Recognition of Campylobacter HspR by a nanobody

The target was the heat shock protein transcriptional repressor HspR from Campylobacter, possibly a single domain of it: MSQKVEYLISAVAKMFDIHPQTLRQYEKEGLVEPSRSDGKMRLYSAEDIERVREVLRLTRQMGVNLAGAKLILELQSKISYYESLLKEKPSKNALVKSAKYEIVFLDSKNKP

The starting binder was a nanobody of 112 residues: EVQLVESGGGLVQAGGSLRLSCVASGITLKDLFIAWYRQPPGNERDWVATITSRNTVYADSVKGRFTVSRDNAKNTLYLQMNSLEPEDTATYYCWDLLWGIWGQGTLVTVSS

A model of the two together, with the target as the first chain:
């Protein structure tokens, strides 16, 4: 395995100083989707590690529960998608940039 | 703003020792959840060790040979590497859980 690194659940649990059951709960909630080996063991990729980091940041550092973390991650994905669409339409994109995104064509009250 | 800068890498003979440093700026190291990773030539980054406020944990491949410590007055994390083997040759990075920030890395070469 010269170029790819994948981790068993026990190694990821050690890496983040958490219980393996926490990682199983993340999988159950759809927050992380590790692949499976031939022996059906979970294999965490670099992308999976970054996802676990983001969930831990939301839950442990910001105090968000798992349902909230899932919603935040989904909304961030939607924001990224819409931002890519705005870059594909310069006239609309330019107007949004000049008027602050949260003010002109989005509900500005969504920012406290 | 938040930056991690590794240093202390170099060429060392097998069986030798080397101490790496990771200097944090823009945030207090004592509040950080930090890991050491390494990237051997031609491979992905691989986890080495994690230090938290309560624990220090190590990958099996380095347990007993590597030690992580911190100096809060200098805002610096250290990786003491003993009994080095050619397989320890890699670029070593520190990585922050909260911000997902990587340092630029420091190269360690272990000759036989």
């Amino acid at each position: 395995m010269s170029q790819k690194v994948e981790y068993l659940i026990s190694a990821v649990a050690k890496m983040f100083d958490i219980h393996p059951q926490t990682l199983r709960q993340y999988e159950k909630e759809g927050l992380v989707e590790p692949s499976r080996s031939d022996g059906k063991m979970r294999l965490y990729s670099a992308e999976d590690i970054e996802r676990v980091r983001e969930v831990l940041r939301l839950t442990r550092q910001m105090g968000v529960n798992l349902a909230g973390a899932k919603l935040i991650l989904e909304l961030q994905s939607k924001i990224s998608y819409y931002e890519s669409l705005l870059k594909e339409k310069p006239s609309k994109n330019a107007l949004v940039k000049s008027a602050k995104y949260e003010i002109v064509f989005l509900d500005s009250k969504n920012k406290p | 703003e938040v930056q991690l800068v590794e240093s202390g890498g170099g060429l060392v003979q097998a069986g030798g020792s080397l101490r790496l440093s990771c200097v944090a700026s823009g945030i207090t190291l004592k509040d950080l959840f930090i890991a050491w990773y390494r990237q051997p030539p031609g491979n992905e980054r691989d986890w080495v060790a994690t230090i938290t406020s309560r624990n220090t944990v190590y990958a099996d491949s380095v347990k007993g040979r590597f030690t992580v410590s911190r100096d809060n007055a200098k805002n610096t994390l250290y990786l003491q590497m003993n009994s080095l083997e050619p397989e320890d040759t890699a670029t070593y990075y520190c990585w922050d859980l909260l911000w997902g920030i990587w340092g630029q890395g420091t190269l360690v070469t272990v000759s036989s």

The site comprised a loop near the target's N terminus (Q3 to Y7), helical residues K14, M15 and F16 with the adjoining loop residue D17, and an arginine-rich helical stretch from I49 to Q61. The binder's framework residues N43, E44, D46 and W47 lay along the N-terminal loop, its CDR2 faced K14 to D17, its CDR1 residue F33 rested on F16, and its CDR3 reached from F16 across R53 to Q61.

All structures and binding outcomes described here were computed, and none was measured. Residues are numbered sequentially along each chain, not by an antibody scheme. Each step modified the incumbent, the best design up to that point.

Step 1. L to R at position 97, in CDR3, underperformed severely in silico. The leucine had packed against the target's F16 and R53, with its backbone hydrogen-bonded to R53. The variant had no reliable pose, plausibly because arginine brought positive charge beside R53 and removed a nonpolar partner for F16.

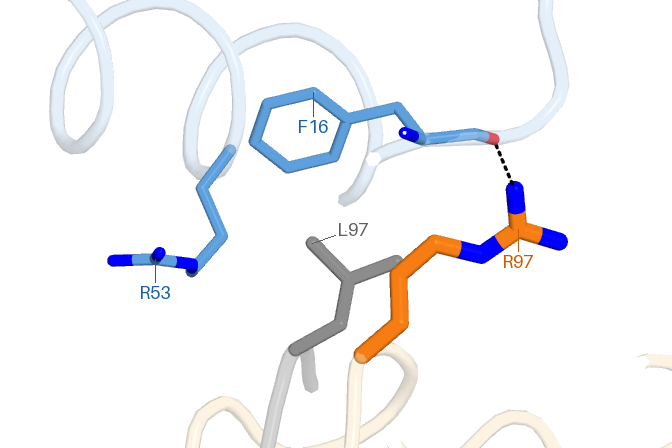
L to R at position 97 near F16 and R53, with the old side chain gray, the new one orange and target residues blue. Only one of the repeated predictions is pictured each time, with dashes for its possible hydrogen bonds; the discussion ignores those that don't recur across predictions.

Step 2. W to F at position 95 and L to K at position 97 together came out far behind in the prediction. Both original residues had lain against the target's F16 and R53. The variant could not be placed with confidence, and neither the smaller ring nor the added charge could be blamed alone.

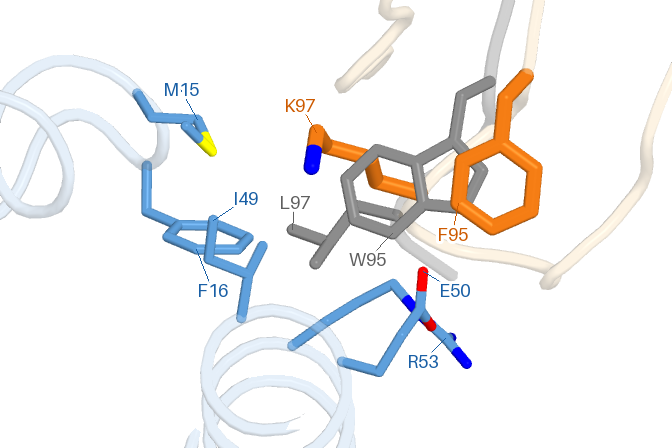
W to F at position 95 and L to K at position 97, near the target's F16, I49 and R53.

Step 3. With L to E at position 97, predicted affinity was lower. Glutamate might have paired with the target's R53, but the binder adopted a different pose, in which E97 touched the target's I9 and formed a salt bridge and a hydrogen bond with R42. Neither sign of charge thus matched leucine, suggesting that its nonpolar fit mattered.

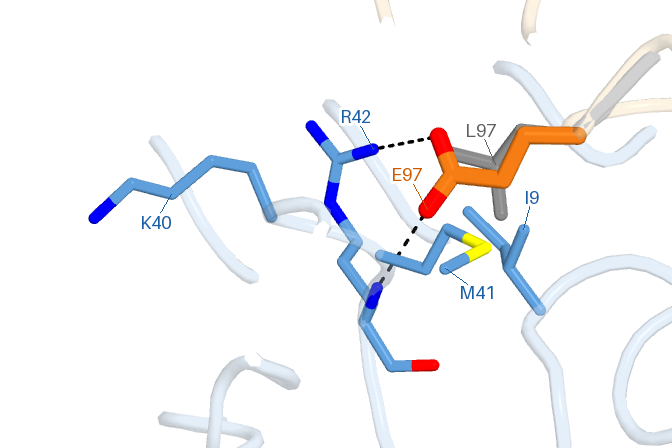
L to E at position 97 near the target's I9 and R42, with the old binder superimposed on the new pose.

Step 4. After T to H at position 50, in CDR2, the modelled interface deteriorated sharply. Threonine had nestled against the target's M15 and hydrogen-bonded to its backbone. No dependable pose emerged, perhaps because an imidazole ring could not reproduce the close fit of a short, hydroxyl-bearing side chain.

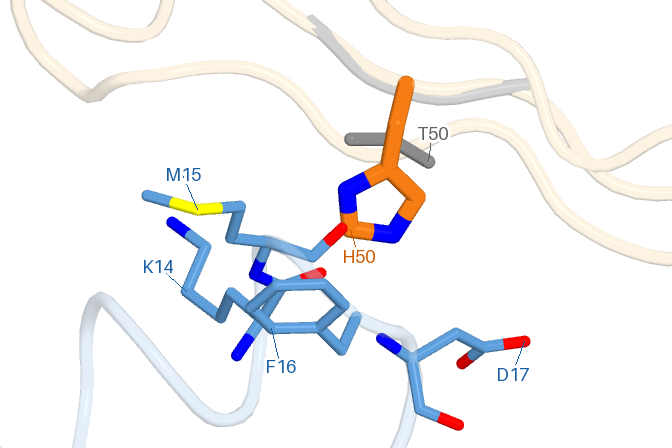
T to H at position 50, overlaid on the earlier pose beside the target's M15 and F16.

Step 5. T to K at position 52, with V to Y at position 57, was expected to give a much weaker binder. These CDR2 residues had only grazed the target's D17 and K14, respectively. The variant's placement was uncertain, and such light contacts did not explain the loss.

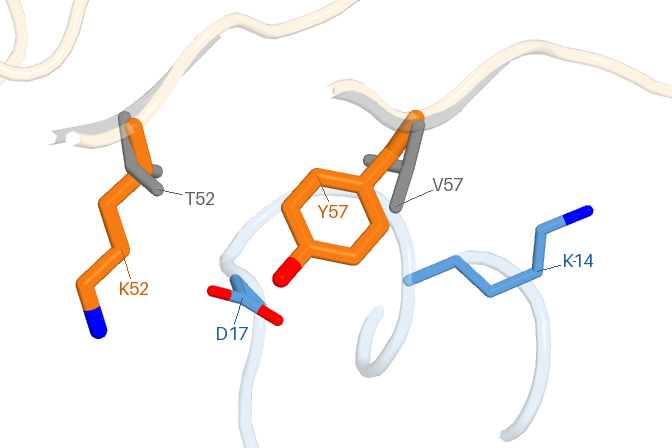
T to K at position 52 and V to Y at position 57, overlaid on the earlier pose beside the target's K14 and D17.

Step 6. Y to W at position 58 and G to K at position 100 jointly underperformed by a wide margin in silico. The backbone of Y58 had hydrogen-bonded to the target's K14, while G100, in CDR3, had skirted R53. Lysine may have been repelled by that arginine, but there was no trustworthy pose, and the substitutions were not separated.

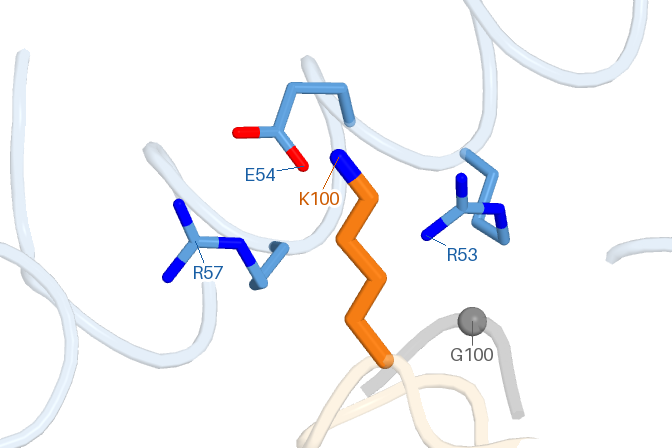
G to K at position 100, near the target's R53, E54 and R57.

Step 7. D to F at position 96 and W to Y at position 99 left predicted affinity much lower. Both CDR3 residues had been marginal neighbours of the target's R53, and the variant found no convincing pose. Losing an acid near an arginine, or disturbing the loop's shape, might have contributed.

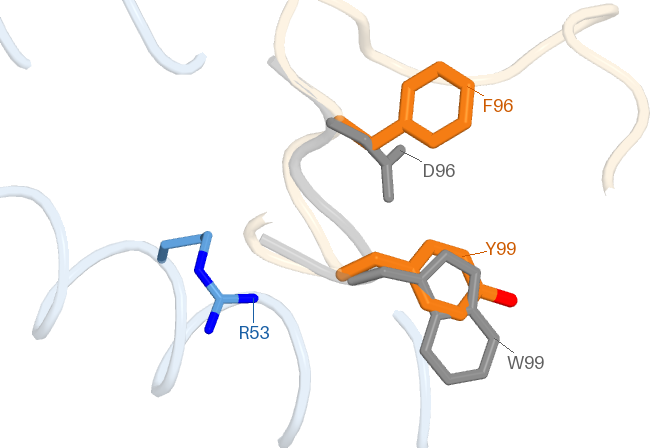
D to F at position 96 and W to Y at position 99, overlaid on the earlier pose beside the target's R53.

Step 8. N to K at position 55, in CDR2, came out behind in the prediction. Asparagine had packed against the target's D17 and hydrogen-bonded to it. Lysine formed a salt bridge there instead, but the binder's T50 lost its packing on M15. The longer side chain apparently gained its charge pair at the expense of the neighbouring fit.

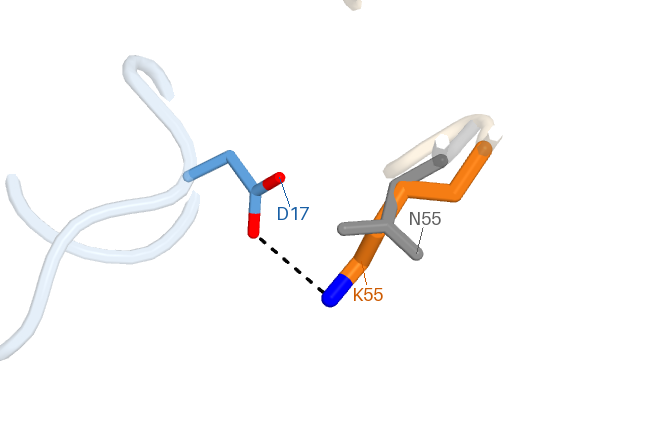
N to K at position 55 beside the target's D17, with the old binder superimposed on the new pose.

Step 9. With L to F at position 97 and G to V at position 100, the modelled interface deteriorated greatly. Both substitutions added nonpolar bulk near the target's R53, the first also beside F16. Crowding was possible, although no credible pose was available to show it.

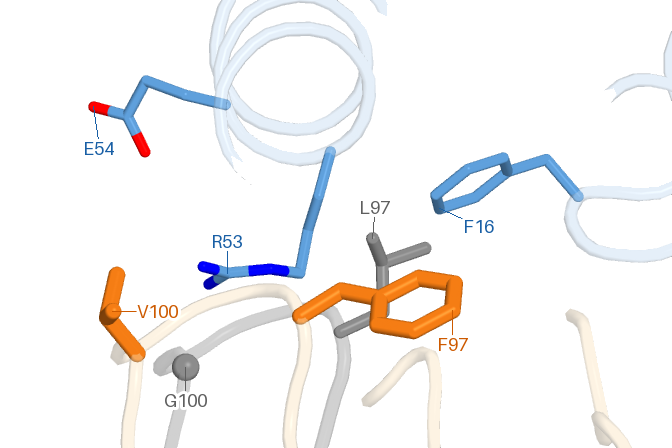
L to F at position 97 and G to V at position 100, near the target's F16 and R53.

Step 10. T to L at position 50, combined with G to F at position 100, fell far behind in the prediction. Leucine lacked the hydroxyl for bonding to the target's M15 backbone, and phenylalanine put a ring where glycine had barely reached R53. The binding mode was unresolved, and either change could have been responsible.

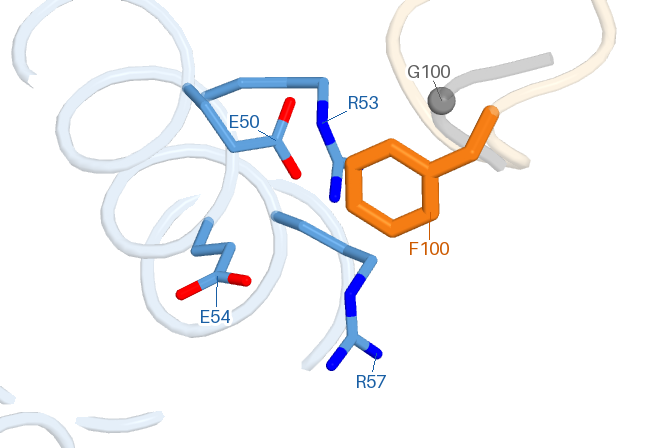
G to F at position 100, overlaid on the earlier pose near the target's E50, R53 and R57.

Step 11. L to Q at position 97 and L to Y at position 98 produced what was expected to be a far weaker binder. The leucines had covered the target's F16 and R53, and R57 and Q61, respectively. No firm pose remained. The result echoed earlier losses of L97 and said little about position 98 itself.

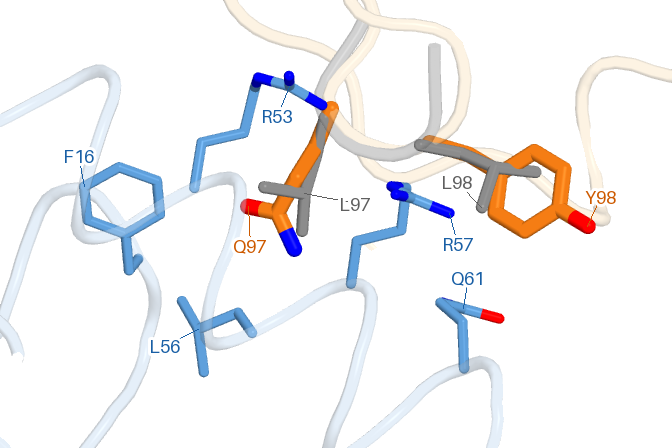
L to Q at position 97 and L to Y at position 98, overlaid on the earlier pose near the target's F16, R53, R57 and Q61.

Step 12. G to Y at position 100, on its own, underperformed heavily in silico. Glycine had scarcely met the target's R53, yet its replacement left no reliable pose. Its value probably lay in its small size or the backbone conformations it permitted.

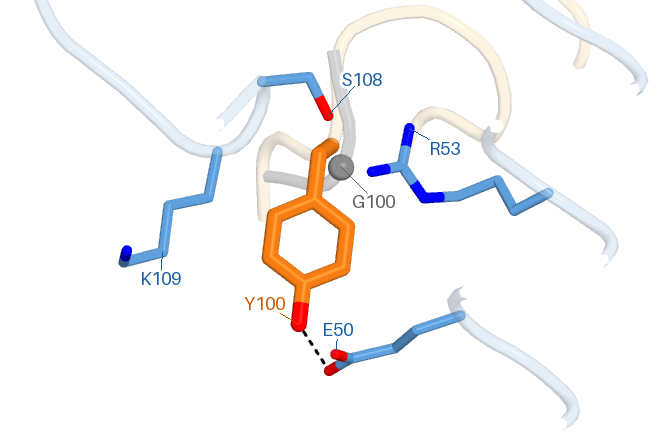
G to Y at position 100, near the target's E50, R53 and K109.

Step 13. V to Y at position 57 outperformed the incumbent in silico and was carried forward. Where valine had only brushed the target's K14, tyrosine packed against K14 and D17 and hydrogen-bonded to D17. The binder's T52 also settled against D17. These gains apparently outweighed the loss of the Y58 hydrogen bond and D60 salt bridge to K14. The setback in step 5 therefore pointed to K52, alone or in combination.

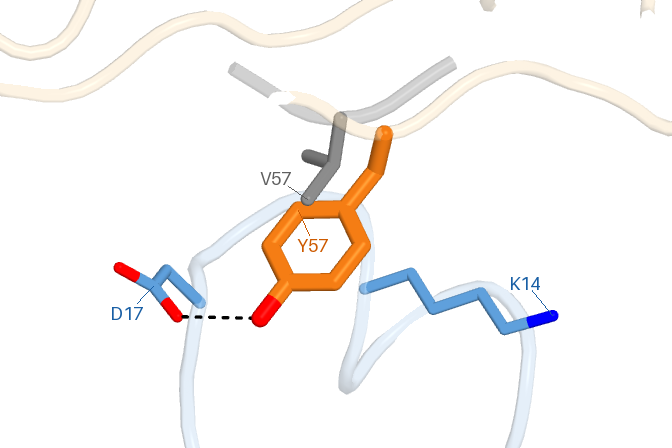
V to Y at position 57, beside the target's K14 and D17.

Step 14. With L to W at position 98, predicted affinity was higher, and the variant became the incumbent. In the preceding design, leucine had packed only against the target's Q61, whereas tryptophan spread across L56, R57, R60 and Q61. A broad indole ring plausibly suited the long arginine side chains. The binder's F33 regained contact with F16 and its K63 moved away from the like-charged K14, although L97 lost its packing on R53.

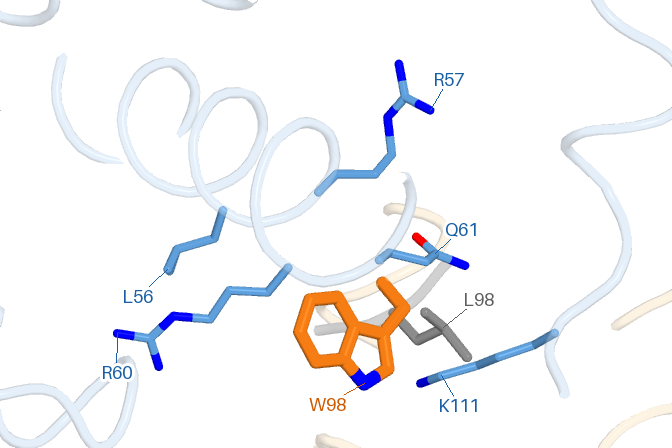
L to W at position 98, among the target's L56, R57, R60 and Q61.

Step 15. G to L at position 100 came out far behind in the prediction. Leucine packed against the target's R53, as did L97 once more, but the binder's K63 returned to the vicinity of K14. The contacts hardly explained so large a loss, which again suggested a need for glycine's compactness or flexibility.

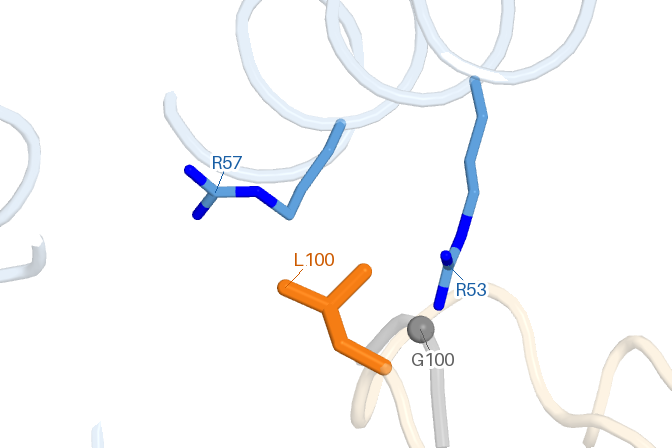
G to L at position 100, near the target's R53 and R57.

Step 16. With Y to H at position 57 and W to E at position 99, the modelled interface improved, and both substitutions were kept. Histidine preserved the packing on the target's K14 and D17 and the hydrogen bond to D17. Tryptophan had rested on the target's K109, while glutamate only skimmed R53 and Q61. An acid may have suited this basic surface, but neither substitution could be credited alone.

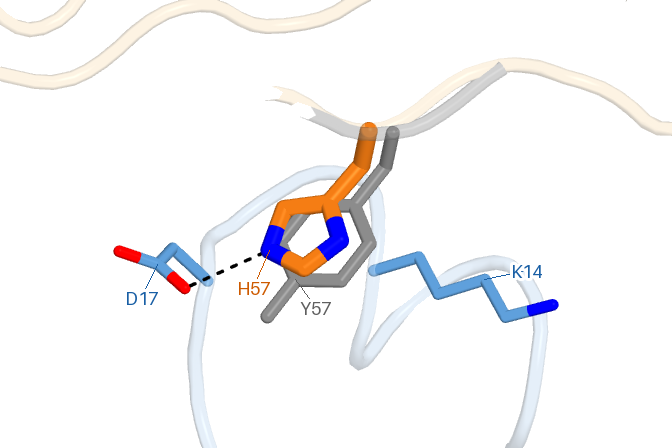
Y to H at position 57, beside the target's K14 and D17.

Step 17. T to V at position 50 was expected to yield a weaker binder. Valine, nearly identical in shape, still packed against the target's M15 but could not hydrogen-bond to its backbone, which implicated the hydroxyl. Elsewhere, the binder's Y37 left M15 and W95 left I49, while N43 gained packing on Q3 and D60 a salt bridge to K14.

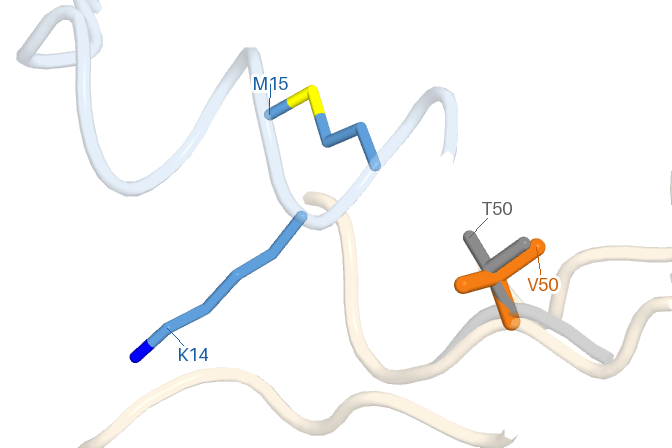
T to V at position 50, beside the target's K14 and M15.

Step 18. F to L at position 33 and E to P at position 99 together underperformed in silico. Leucine still touched the target's F16, and proline remained at the edge of R53. However, the binder's L97 and W98 lost their backbone hydrogen bonds to R53, W95 traded I49 for F16, and K63 approached K14. Proline may have distorted CDR3, though its effect was not isolated.

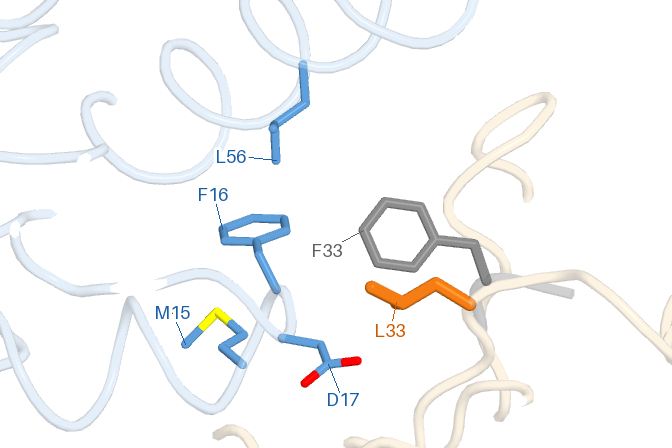
F to L at position 33, near the target's M15 and F16.

Step 19. After N to Q at position 55 and W to F at position 98, predicted affinity was lower. Glutamine retained the hydrogen bond to the target's D17 but not the packing. Phenylalanine kept R57 and Q61 while losing R60 and the backbone bond to R53. The binder's Y37 also left M15, and W95 shifted from I49 to F16. Either substitution could have loosened the fit.

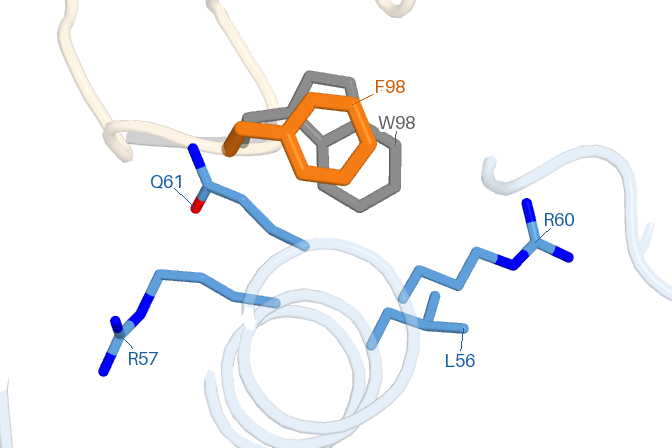
W to F at position 98, among the target's L56, R57, R60 and Q61.

The best design overall came from step 16 and differed from the start by H57, W98 and E99. It had a confidently modelled interface and far outperformed the starting nanobody in silico: EVQLVESGGGLVQAGGSLRLSCVASGITLKDLFIAWYRQPPGNERDWVATITSRNTHYADSVKGRFTVSRDNAKNTLYLQMNSLEPEDTATYYCWDLWEGIWGQGTLVTVSS

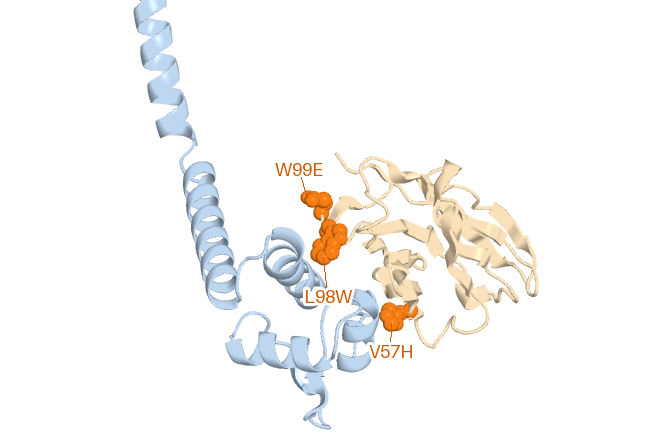
The final complex, with the target pale blue, the binder pale orange and the side chains that differ from the start as orange spheres.

For this target, the predictions favored close-fitting polar groups around K14 to D17: threonine at binder position 50 for the M15 backbone, T52 and the short amide N55 for D17, and a hydrogen-bonding ring, histidine or tyrosine, at 57. Along the arginine-rich helix they favored leucine at 97, against F16, and tryptophan at 98, across R57, R60 and Q61, with both backbones bonded to R53. Glutamate at 99 was compatible, though never tested alone. The binder's F33 and W95 supplied further aromatic packing, and the unvaried framework residues Y37, E44, D46 and W47 held M15 and the N-terminal loop. The predictions disfavored charge at 97, loss of the hydroxyl at 50, lengthening the side chain at 55, and every replacement tried for glycine at 100.